# Binding the amino-terminal strand of Lsr2 with a minibinder

The surface covered by this 87-residue minibinder is an exposed beta strand near the amino terminus of Lsr2, a nucleoid-associated protein of actinomycetes. The strand runs from a basic end into a hydrophobic stretch, with acidic side chains nearby.

Target sequence: MARKVVTLLADDLDGSEASETIQFAFDGTEYEIDLNEAHANELRSALSRYTNVARKTSGGRGRPAGRKTTTGGTDSKAIRQWALDNGLQVNTRGRIQAEIVEKYQAAH

Starting binder sequence: SFHVRIRMERRRGRYEMTIILGEDGEEEYELTIAVRATRRTRRLLMEMTSELYRAKSMREAFKIMLRHTKKLMGRRAAEKFYRAFMQ

Co-folded model of the target and the binder:
């Protein structure tokens, strides 16, 4: 049985159809906004004079996940974050539960 | 027979509404609308929901959805809906 599907996302500024969702942070607070193409371009343009000279602190230049991480203290921080992102219950301190480590290793 | 299923939830400052229309032996139609959660958008979505549950045919439901899409998101979104569902 065939189904026709349409998804409409509204621009947060004017209610028109949005084309994308932009996430940004300012002064330590994270924001998410749905924008049509024109408003997304305006936001990017308004920020460009600052992003062109700002120092980037993180981004897509990082190393591949898991490349330098092994079992141990540094790995435990990455494993905890992964577990939280996936809705798993994980110890916040101390030794990570073995079943969580197994799930992490199976996923990576 | 004609049937309407509607689901609405609020997530991350948005209302997300899914409307599924169907008739036995026919193609199903699914519209998902995501809008900023405000008192205005909540009211408009609830009005559309109420009208859709009273609709007695696919044609009546499409007219309701077209009118509310235009009211909620403007002409461009309404034209997208029209081309996909009512052409």
């Amino acid at each position: 049985m065939a189904r026709k599907v349409v998804t409409l996302l509204a621009d947060d500024l004017d209610g028109s159809e949005a084309s994308e969702t932009i996430q940004f942070a300012f002064d330590g607070t994270e924001y998410e906004i749905d924008l049509n193409e024109a408003h997304a371009n305006e936001l990017r343009s308004a920020l460009s004079r600052y992003t062109n000279v700002a120092r980037k602190t993180s981004g897509g230049r990082g190393r591949p996940a898991g490349r330098k991480t092994t079992t141990g203290g540094t790995d435990s921080k990455a494993i905890r974050q992964w577990a939280l992102d996936n809705g798993l219950q994980v110890n916040t301190r101390g030794r990570i539960q073995a079943e969580i480590v197994e799930k992490y290793q199976a996923a990576h | 027979s004609f049937h309407v299923r509607i689901r609405m939830e609020r997530r991350r400052g948005r209302y997300e509404m899914t409307i599924i229309l169907g008739e036995d032996g026919e193609e199903e139609y699914e519209l998902t609308i995501a809008v900023r959660a405000t008192r205005r958008t909540r009211r408009l979505l609830m009005e559309m929901t109420s009208e859709l549950y009273r609709a007695k045919s696919m044609r009546e439901a499409f007219k309701i959805m077209l009118r509310h899409t235009k009211k909620l998101m403007g002409r461009r979104a309404a034209e997208k809906f029209y081309r996909a569902f009512m052409q």

The binder's third strand pairs with this strand through backbone hydrogen bonds, and its second and third helices lie against the strand's side chains. Binder Arg12 and Arg14 reach an acidic patch formed by target Glu32 and Asp34. Below, residues belong to the binder unless marked as the target's.

All structures and binding outcomes here come from computational prediction, not measurement. Each mutant is compared with the reference, the best design up to that point, which at first is the starting binder.

1. Glu30Arg + Arg76Lys is predicted to be tolerated but brings no gain, and the reference stays. In the third strand, Glu30 forms a salt bridge with target Arg3, whereas Arg30 puts a like charge beside it. The backbone bonds to target Lys4 and Val6 and the packing against target Val5 survive, suggesting that they matter more than the charge. In the third helix, Lys76 gives up only a marginal contact with target Glu17.

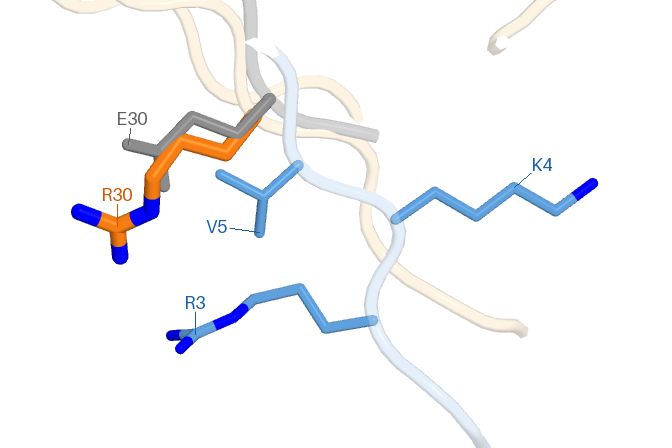
Glu30Arg beside target Arg3, Lys4 and Val5, with the old side chain gray, the new one orange and target residues blue. Only one of the repeated predictions is pictured each time, with dashes for its possible hydrogen bonds; the text follows the consensus of the predictions, so the two can differ.

2. Leu31Val is predicted to bind worse and is dropped. Leu31 projects from the third strand onto target Val6 and Leu8. The mutant cannot be placed on the target with confidence, so its contacts are unknown, but valine may be too short to fill this hydrophobic space.

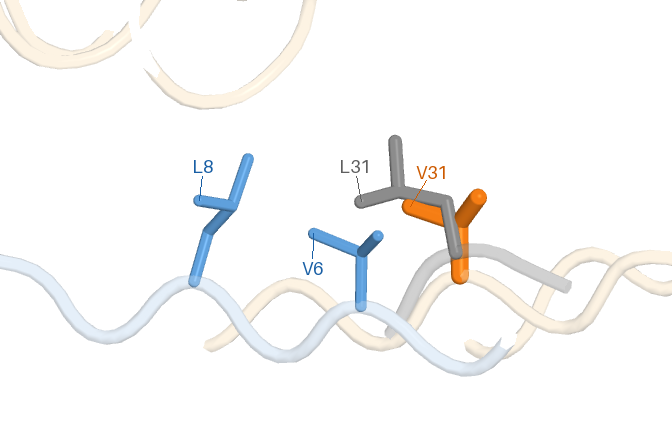
Leu31Val with target Val6 and Leu8.

3. Asp24Asn + Thr49Ala is computed to be favorable and becomes the reference. Neither position 24, in a loop, nor position 49, in the first helix, makes a lasting target contact before or after. Elsewhere, Glu27 stops packing against target Ala2, and Glu30 against target Arg3. The contacts do not explain the gain, and neither change can be credited alone.

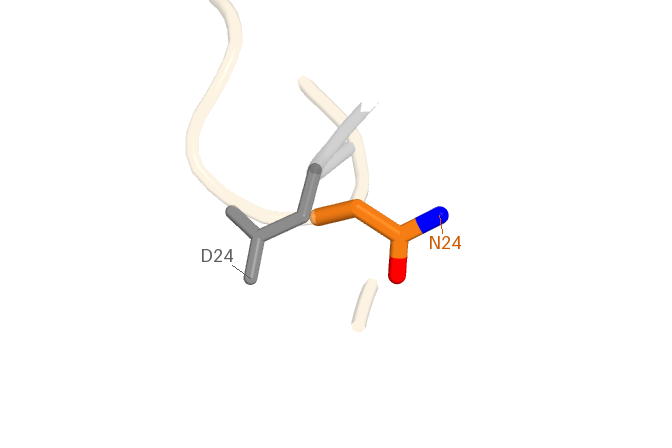
Asp24Asn, with no target residue near enough to draw.

4. Glu28Leu has a neutral predicted effect and is not kept. This third-strand position hydrogen-bonds to target Lys4 backbone to backbone, which leucine does just as glutamate did.

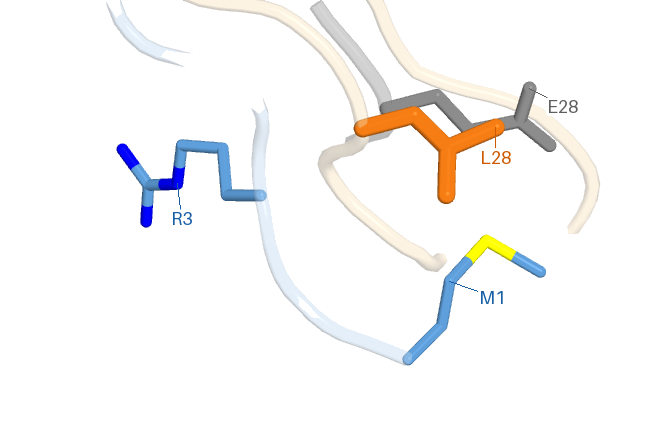
Glu28Leu with target Met1 and Arg3.

5. Arg14Val is predicted to be severely damaging and is discarded. From the second strand, Arg14 forms salt bridges with target Glu32 and Asp34, while the short, uncharged valine makes no stable contact. The third helix also adjusts: Lys80 shifts its packing from target Leu8 to target Glu17, Phe81 meets target Val6, and Phe85 gains a backbone hydrogen bond to target Lys4. These additions apparently cannot replace the lost charge pairing.

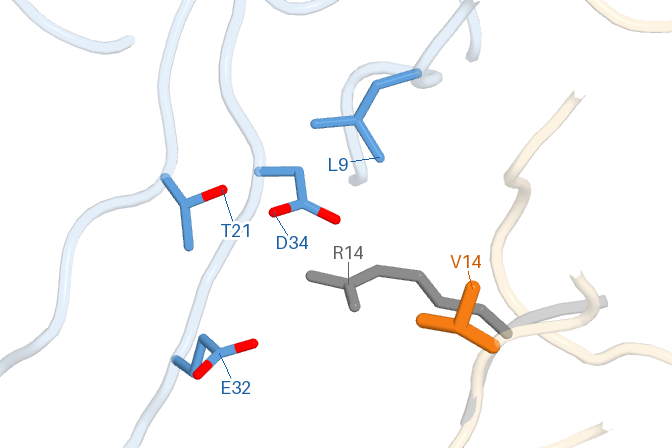
Arg14Val with target Leu9, Thr21, Glu32 and Asp34.

6. For Arg14Met + Ile33Val the predicted effect is negative, so the reference stands. Methionine is long but neutral, and only grazes target Leu9 and Asp34 where arginine made salt bridges. Position 33, in the third strand, brushes target Leu8 with either side chain. Elsewhere, Arg36 pairs with target Asp12, Phe81 settles against target Val6 and Leu8, and Lys80 leaves that leucine. The missing charge is the likely cause, though the two changes are not separated.

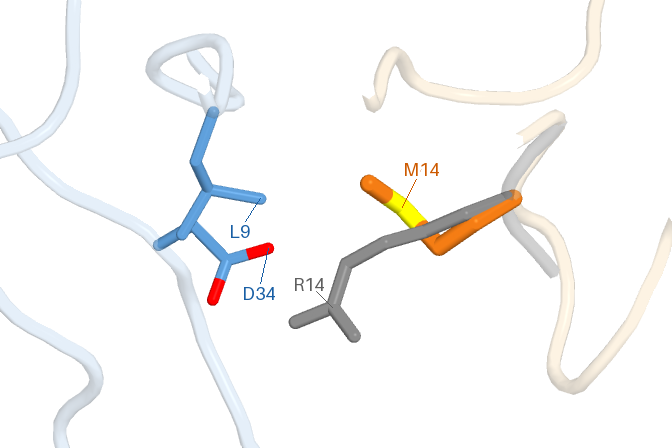
Arg14Met with target Leu9 and Asp34, the old binder superimposed on the new pose.

7. Thr32Arg is predicted to bind about as well as the reference and is not adopted. Both residues keep the third strand's backbone bonds to target Val6 and Leu8 and rest against target Thr7. Arginine also reaches target Val5, and Lys80 gains a hydrogen bond to the backbone of target Thr7, while Ala34 loses its packing with target Leu9. Intact strand pairing probably accounts for the tolerance.

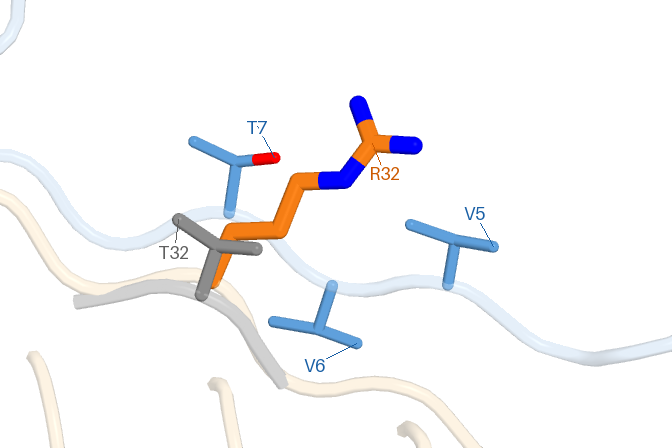
Thr32Arg with target Val5, Val6 and Thr7.

8. Glu28Thr is computed to be neutral, leaving the reference in place. Threonine generally suits beta strands, but here it simply preserves the backbone bond to target Lys4.

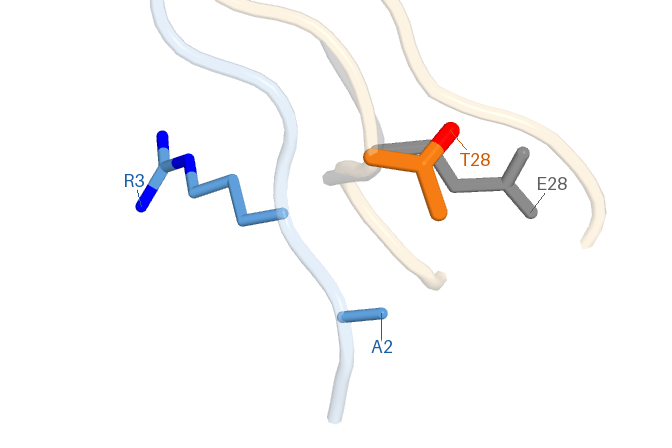
Glu28Thr with target Ala2 and Arg3, the old binder superimposed on the new pose.

9. Phe81Met is predicted to be advantageous and is carried forward. In the reference, this third-helix phenylalanine has no persistent target contact, whereas methionine packs against target Val6. Its flexible chain plausibly fits where a rigid ring does so less easily. In addition, Phe85 gains a backbone hydrogen bond to target Lys4, Glu30 again lies against target Arg3, and Lys80 trades packing with target Leu8 for target Glu17.

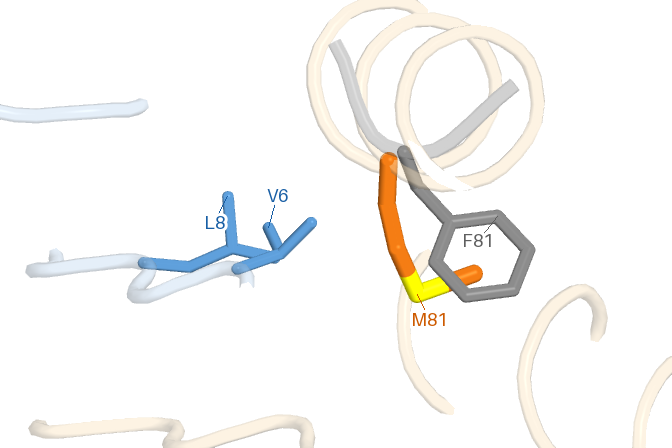
Phe81Met with target Val6 and Leu8.

10. Leu66Tyr makes no appreciable difference to predicted binding and is left out. Neither side chain at this second-helix position engages the target, so the added ring and hydroxyl have no partner there.

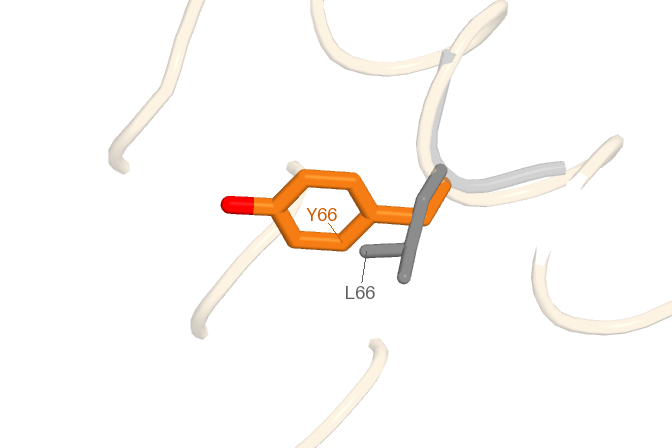
Leu66Tyr, with no target residue in drawing range.

11. Thr32Arg, now alongside Met81, is predicted to be tolerated without displacing the reference. As before, the backbone bonds to target Val6 and Leu8 and the contact with target Thr7 persist. Arginine adds packing against target Val5 while Ala34 loses target Leu9, possibly an even exchange.

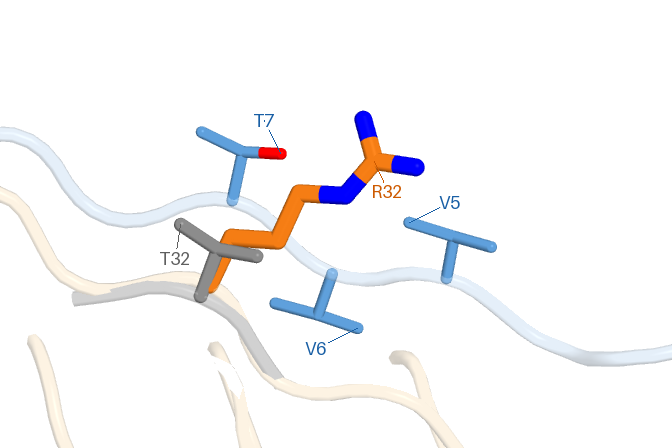
Thr32Arg beside target Val5, Val6 and Thr7.

12. Met73Lys is computed to be strongly unfavorable and is rejected. Met73, in the second helix, nestles against target Leu8, Ala10 and Glu17. The lysine mutant yields no reliable model of the complex. A reasonable inference is that burying a charge in this largely nonpolar site costs more than pairing with the nearby glutamate could repay.

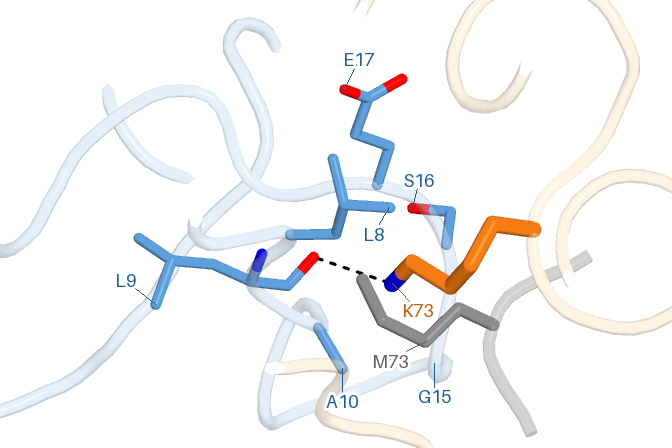
Met73Lys with target Leu8, Leu9, Ala10, Gly15, Ser16 and Glu17.

13. Glu16Val is predicted to bind better and joins the reference. Neither residue at this second-strand position holds a target contact, and the only other difference is that Glu30 no longer packs against target Arg3. Valine's preference for strands might steady the binder's own sheet, but the contacts offer no explanation.

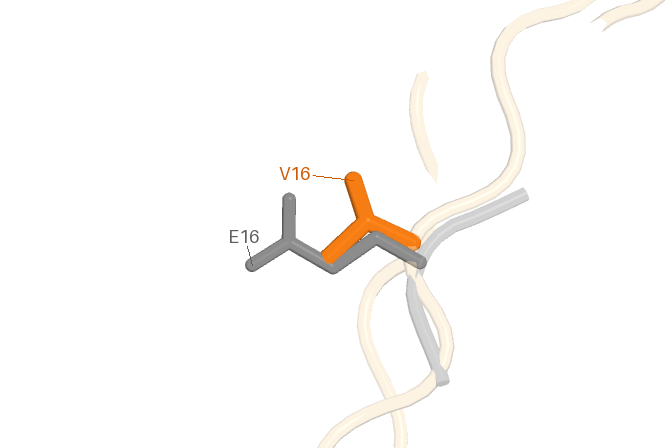
Glu16Val, with no target residue close enough to show.

14. The predicted effect of Gln87Ser is negligible, and glutamine stays. At the binder's carboxyl end, a glancing contact with target Lys4 becomes a backbone hydrogen bond. Chain ends are often mobile and solvated, which may limit the value of such a bond.

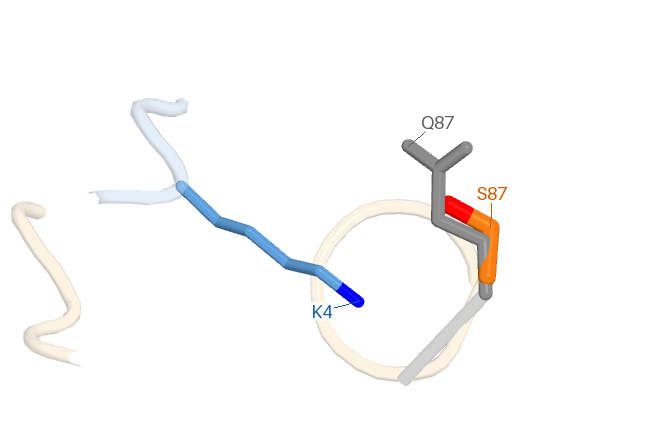
Gln87Ser with target Lys4.

15. Leu66Tyr, on the reference that includes Val16, is again computed to be neutral and is not retained. The position stays out of the interface with either residue.

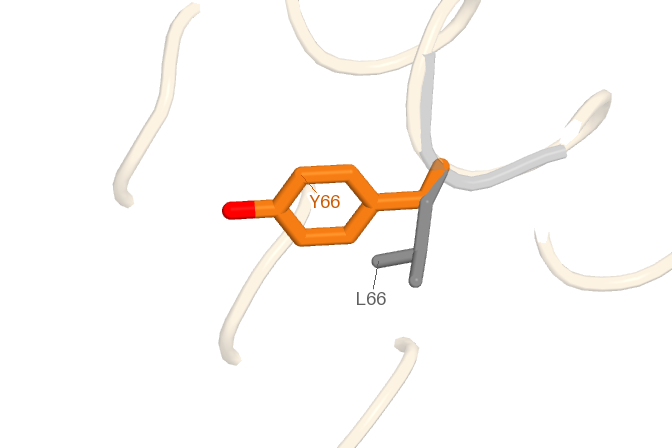
Leu66Tyr, with no target residue near enough to appear.

16. Arg14Tyr + Glu27Trp is predicted to bind far worse and is set aside. Tyrosine loses the salt bridges to target Glu32 and Asp34 and finds no lasting contact in their place. In the third strand, Trp27 only skims target Arg3, as Glu27 did, and packing against target Leu9 passes from Ala34 to Met73. Tryptophan may share the blame, but the result agrees with the other mutants lacking the charge at position 14.

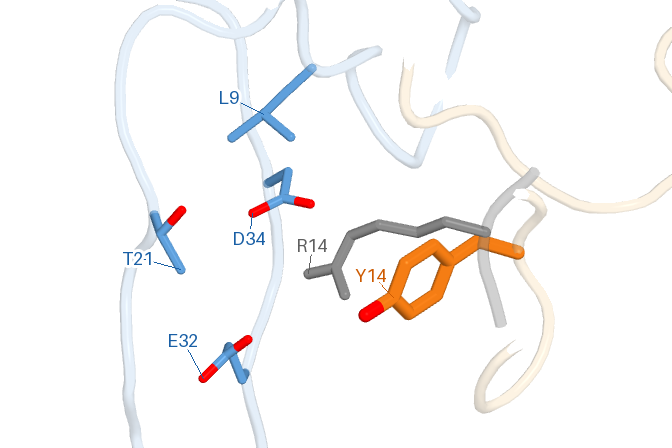
Arg14Tyr with target Leu9, Thr21, Glu32 and Asp34.

17. Glu28Leu, now in the presence of Met81 and Val16, is predicted to be tolerated, and the reference is unchanged. The backbone bond to target Lys4 again survives, consistent with the side chain contributing little.

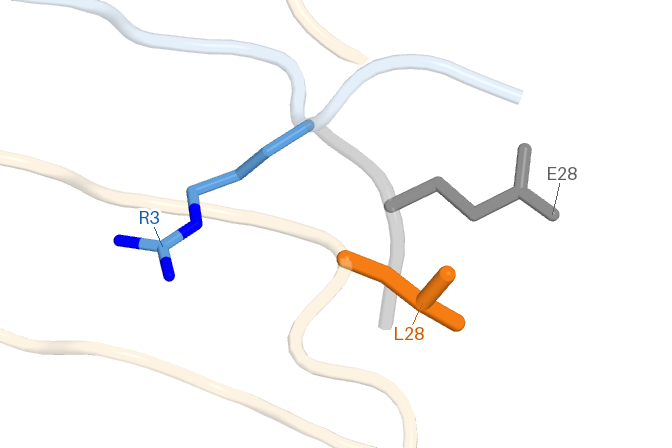
Glu28Leu with target Arg3.

18. Leu66Tyr + His68Tyr leaves computed binding about level and is not taken up. Both positions lie in the second helix, and neither has a sustained target contact before or after the change.

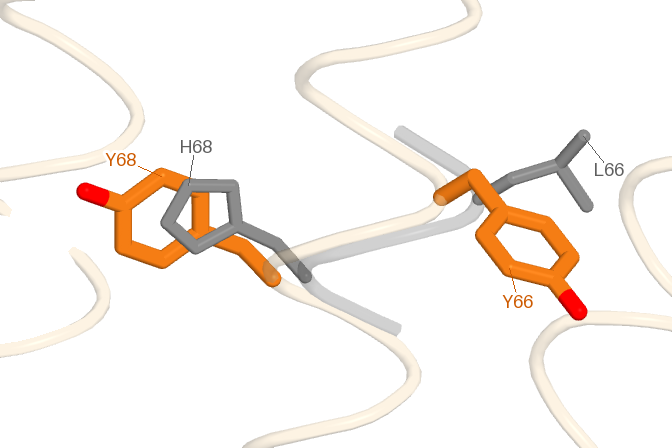
Leu66Tyr + His68Tyr, with no target residue close enough to draw.

19. Tyr29Gln is predicted to be damaging, so tyrosine remains. The ring of this third-strand residue lies against target Lys4, which glutamine hardly reaches. Met81 also loses target Val6, although Glu27 gains packing with target Arg3 and Lys4, and Glu28 with target Arg3. A broad aromatic face probably suits the lysine's hydrocarbon stem better than a polar amide does, and may help position the neighboring helix.

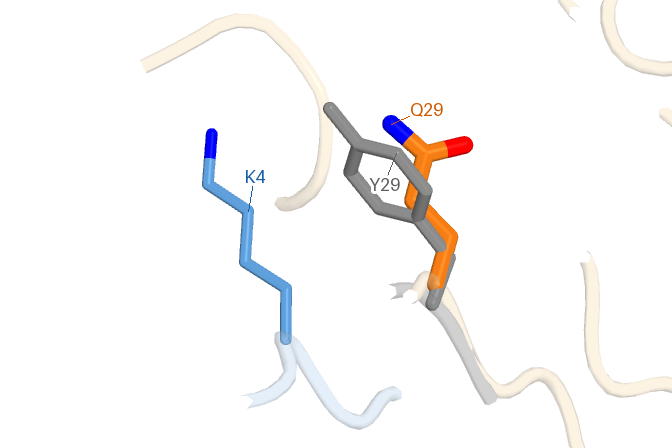
Tyr29Gln with target Lys4.

The best design overall carries Glu16Val + Asp24Asn + Thr49Ala + Phe81Met. It is predicted to bind far better than the starting binder, and its interface is modelled with confidence.

Final sequence: SFHVRIRMERRRGRYVMTIILGENGEEEYELTIAVRATRRTRRLLMEMASELYRAKSMREAFKIMLRHTKKLMGRRAAEKMYRAFMQ

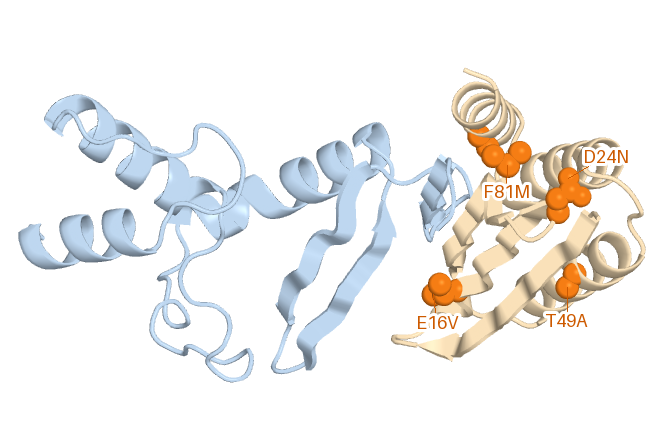
The final complex, with the target pale blue, the binder pale orange and side chains that differ from the start as orange spheres.

Against this target, the predictions favor a binder that pairs with the exposed strand and covers its side chains. Binder positions 28, 30, 32 and 34 supply backbone bonds to target Lys4, Val6, Leu8 and Ala10, and the side-chain changes tried at the first three are neutral. The covering residues appear more demanding: an aromatic ring at 29 against target Lys4, leucine at 31 against target Val6 and Leu8, and flexible, nonpolar methionines at 73, against target Leu8 and Ala10, and at 81, against target Val6. Val35 and Phe85 complete this cover, though neither is varied.

At the acidic patch, the predictions favor a long, positive side chain at 14, where arginine bridges target Glu32 and Asp34. Arg12 and Lys80 add untested salt bridges to target Glu32 and Glu17, respectively. Away from the interface, Val16 and the pair Asn24 and Ala49 are preferred for reasons the contacts do not reveal. The predictions argue against removing the charge at 14, shortening the side chain at 31, replacing the ring at 29 with a polar amide, or placing a charge at 73.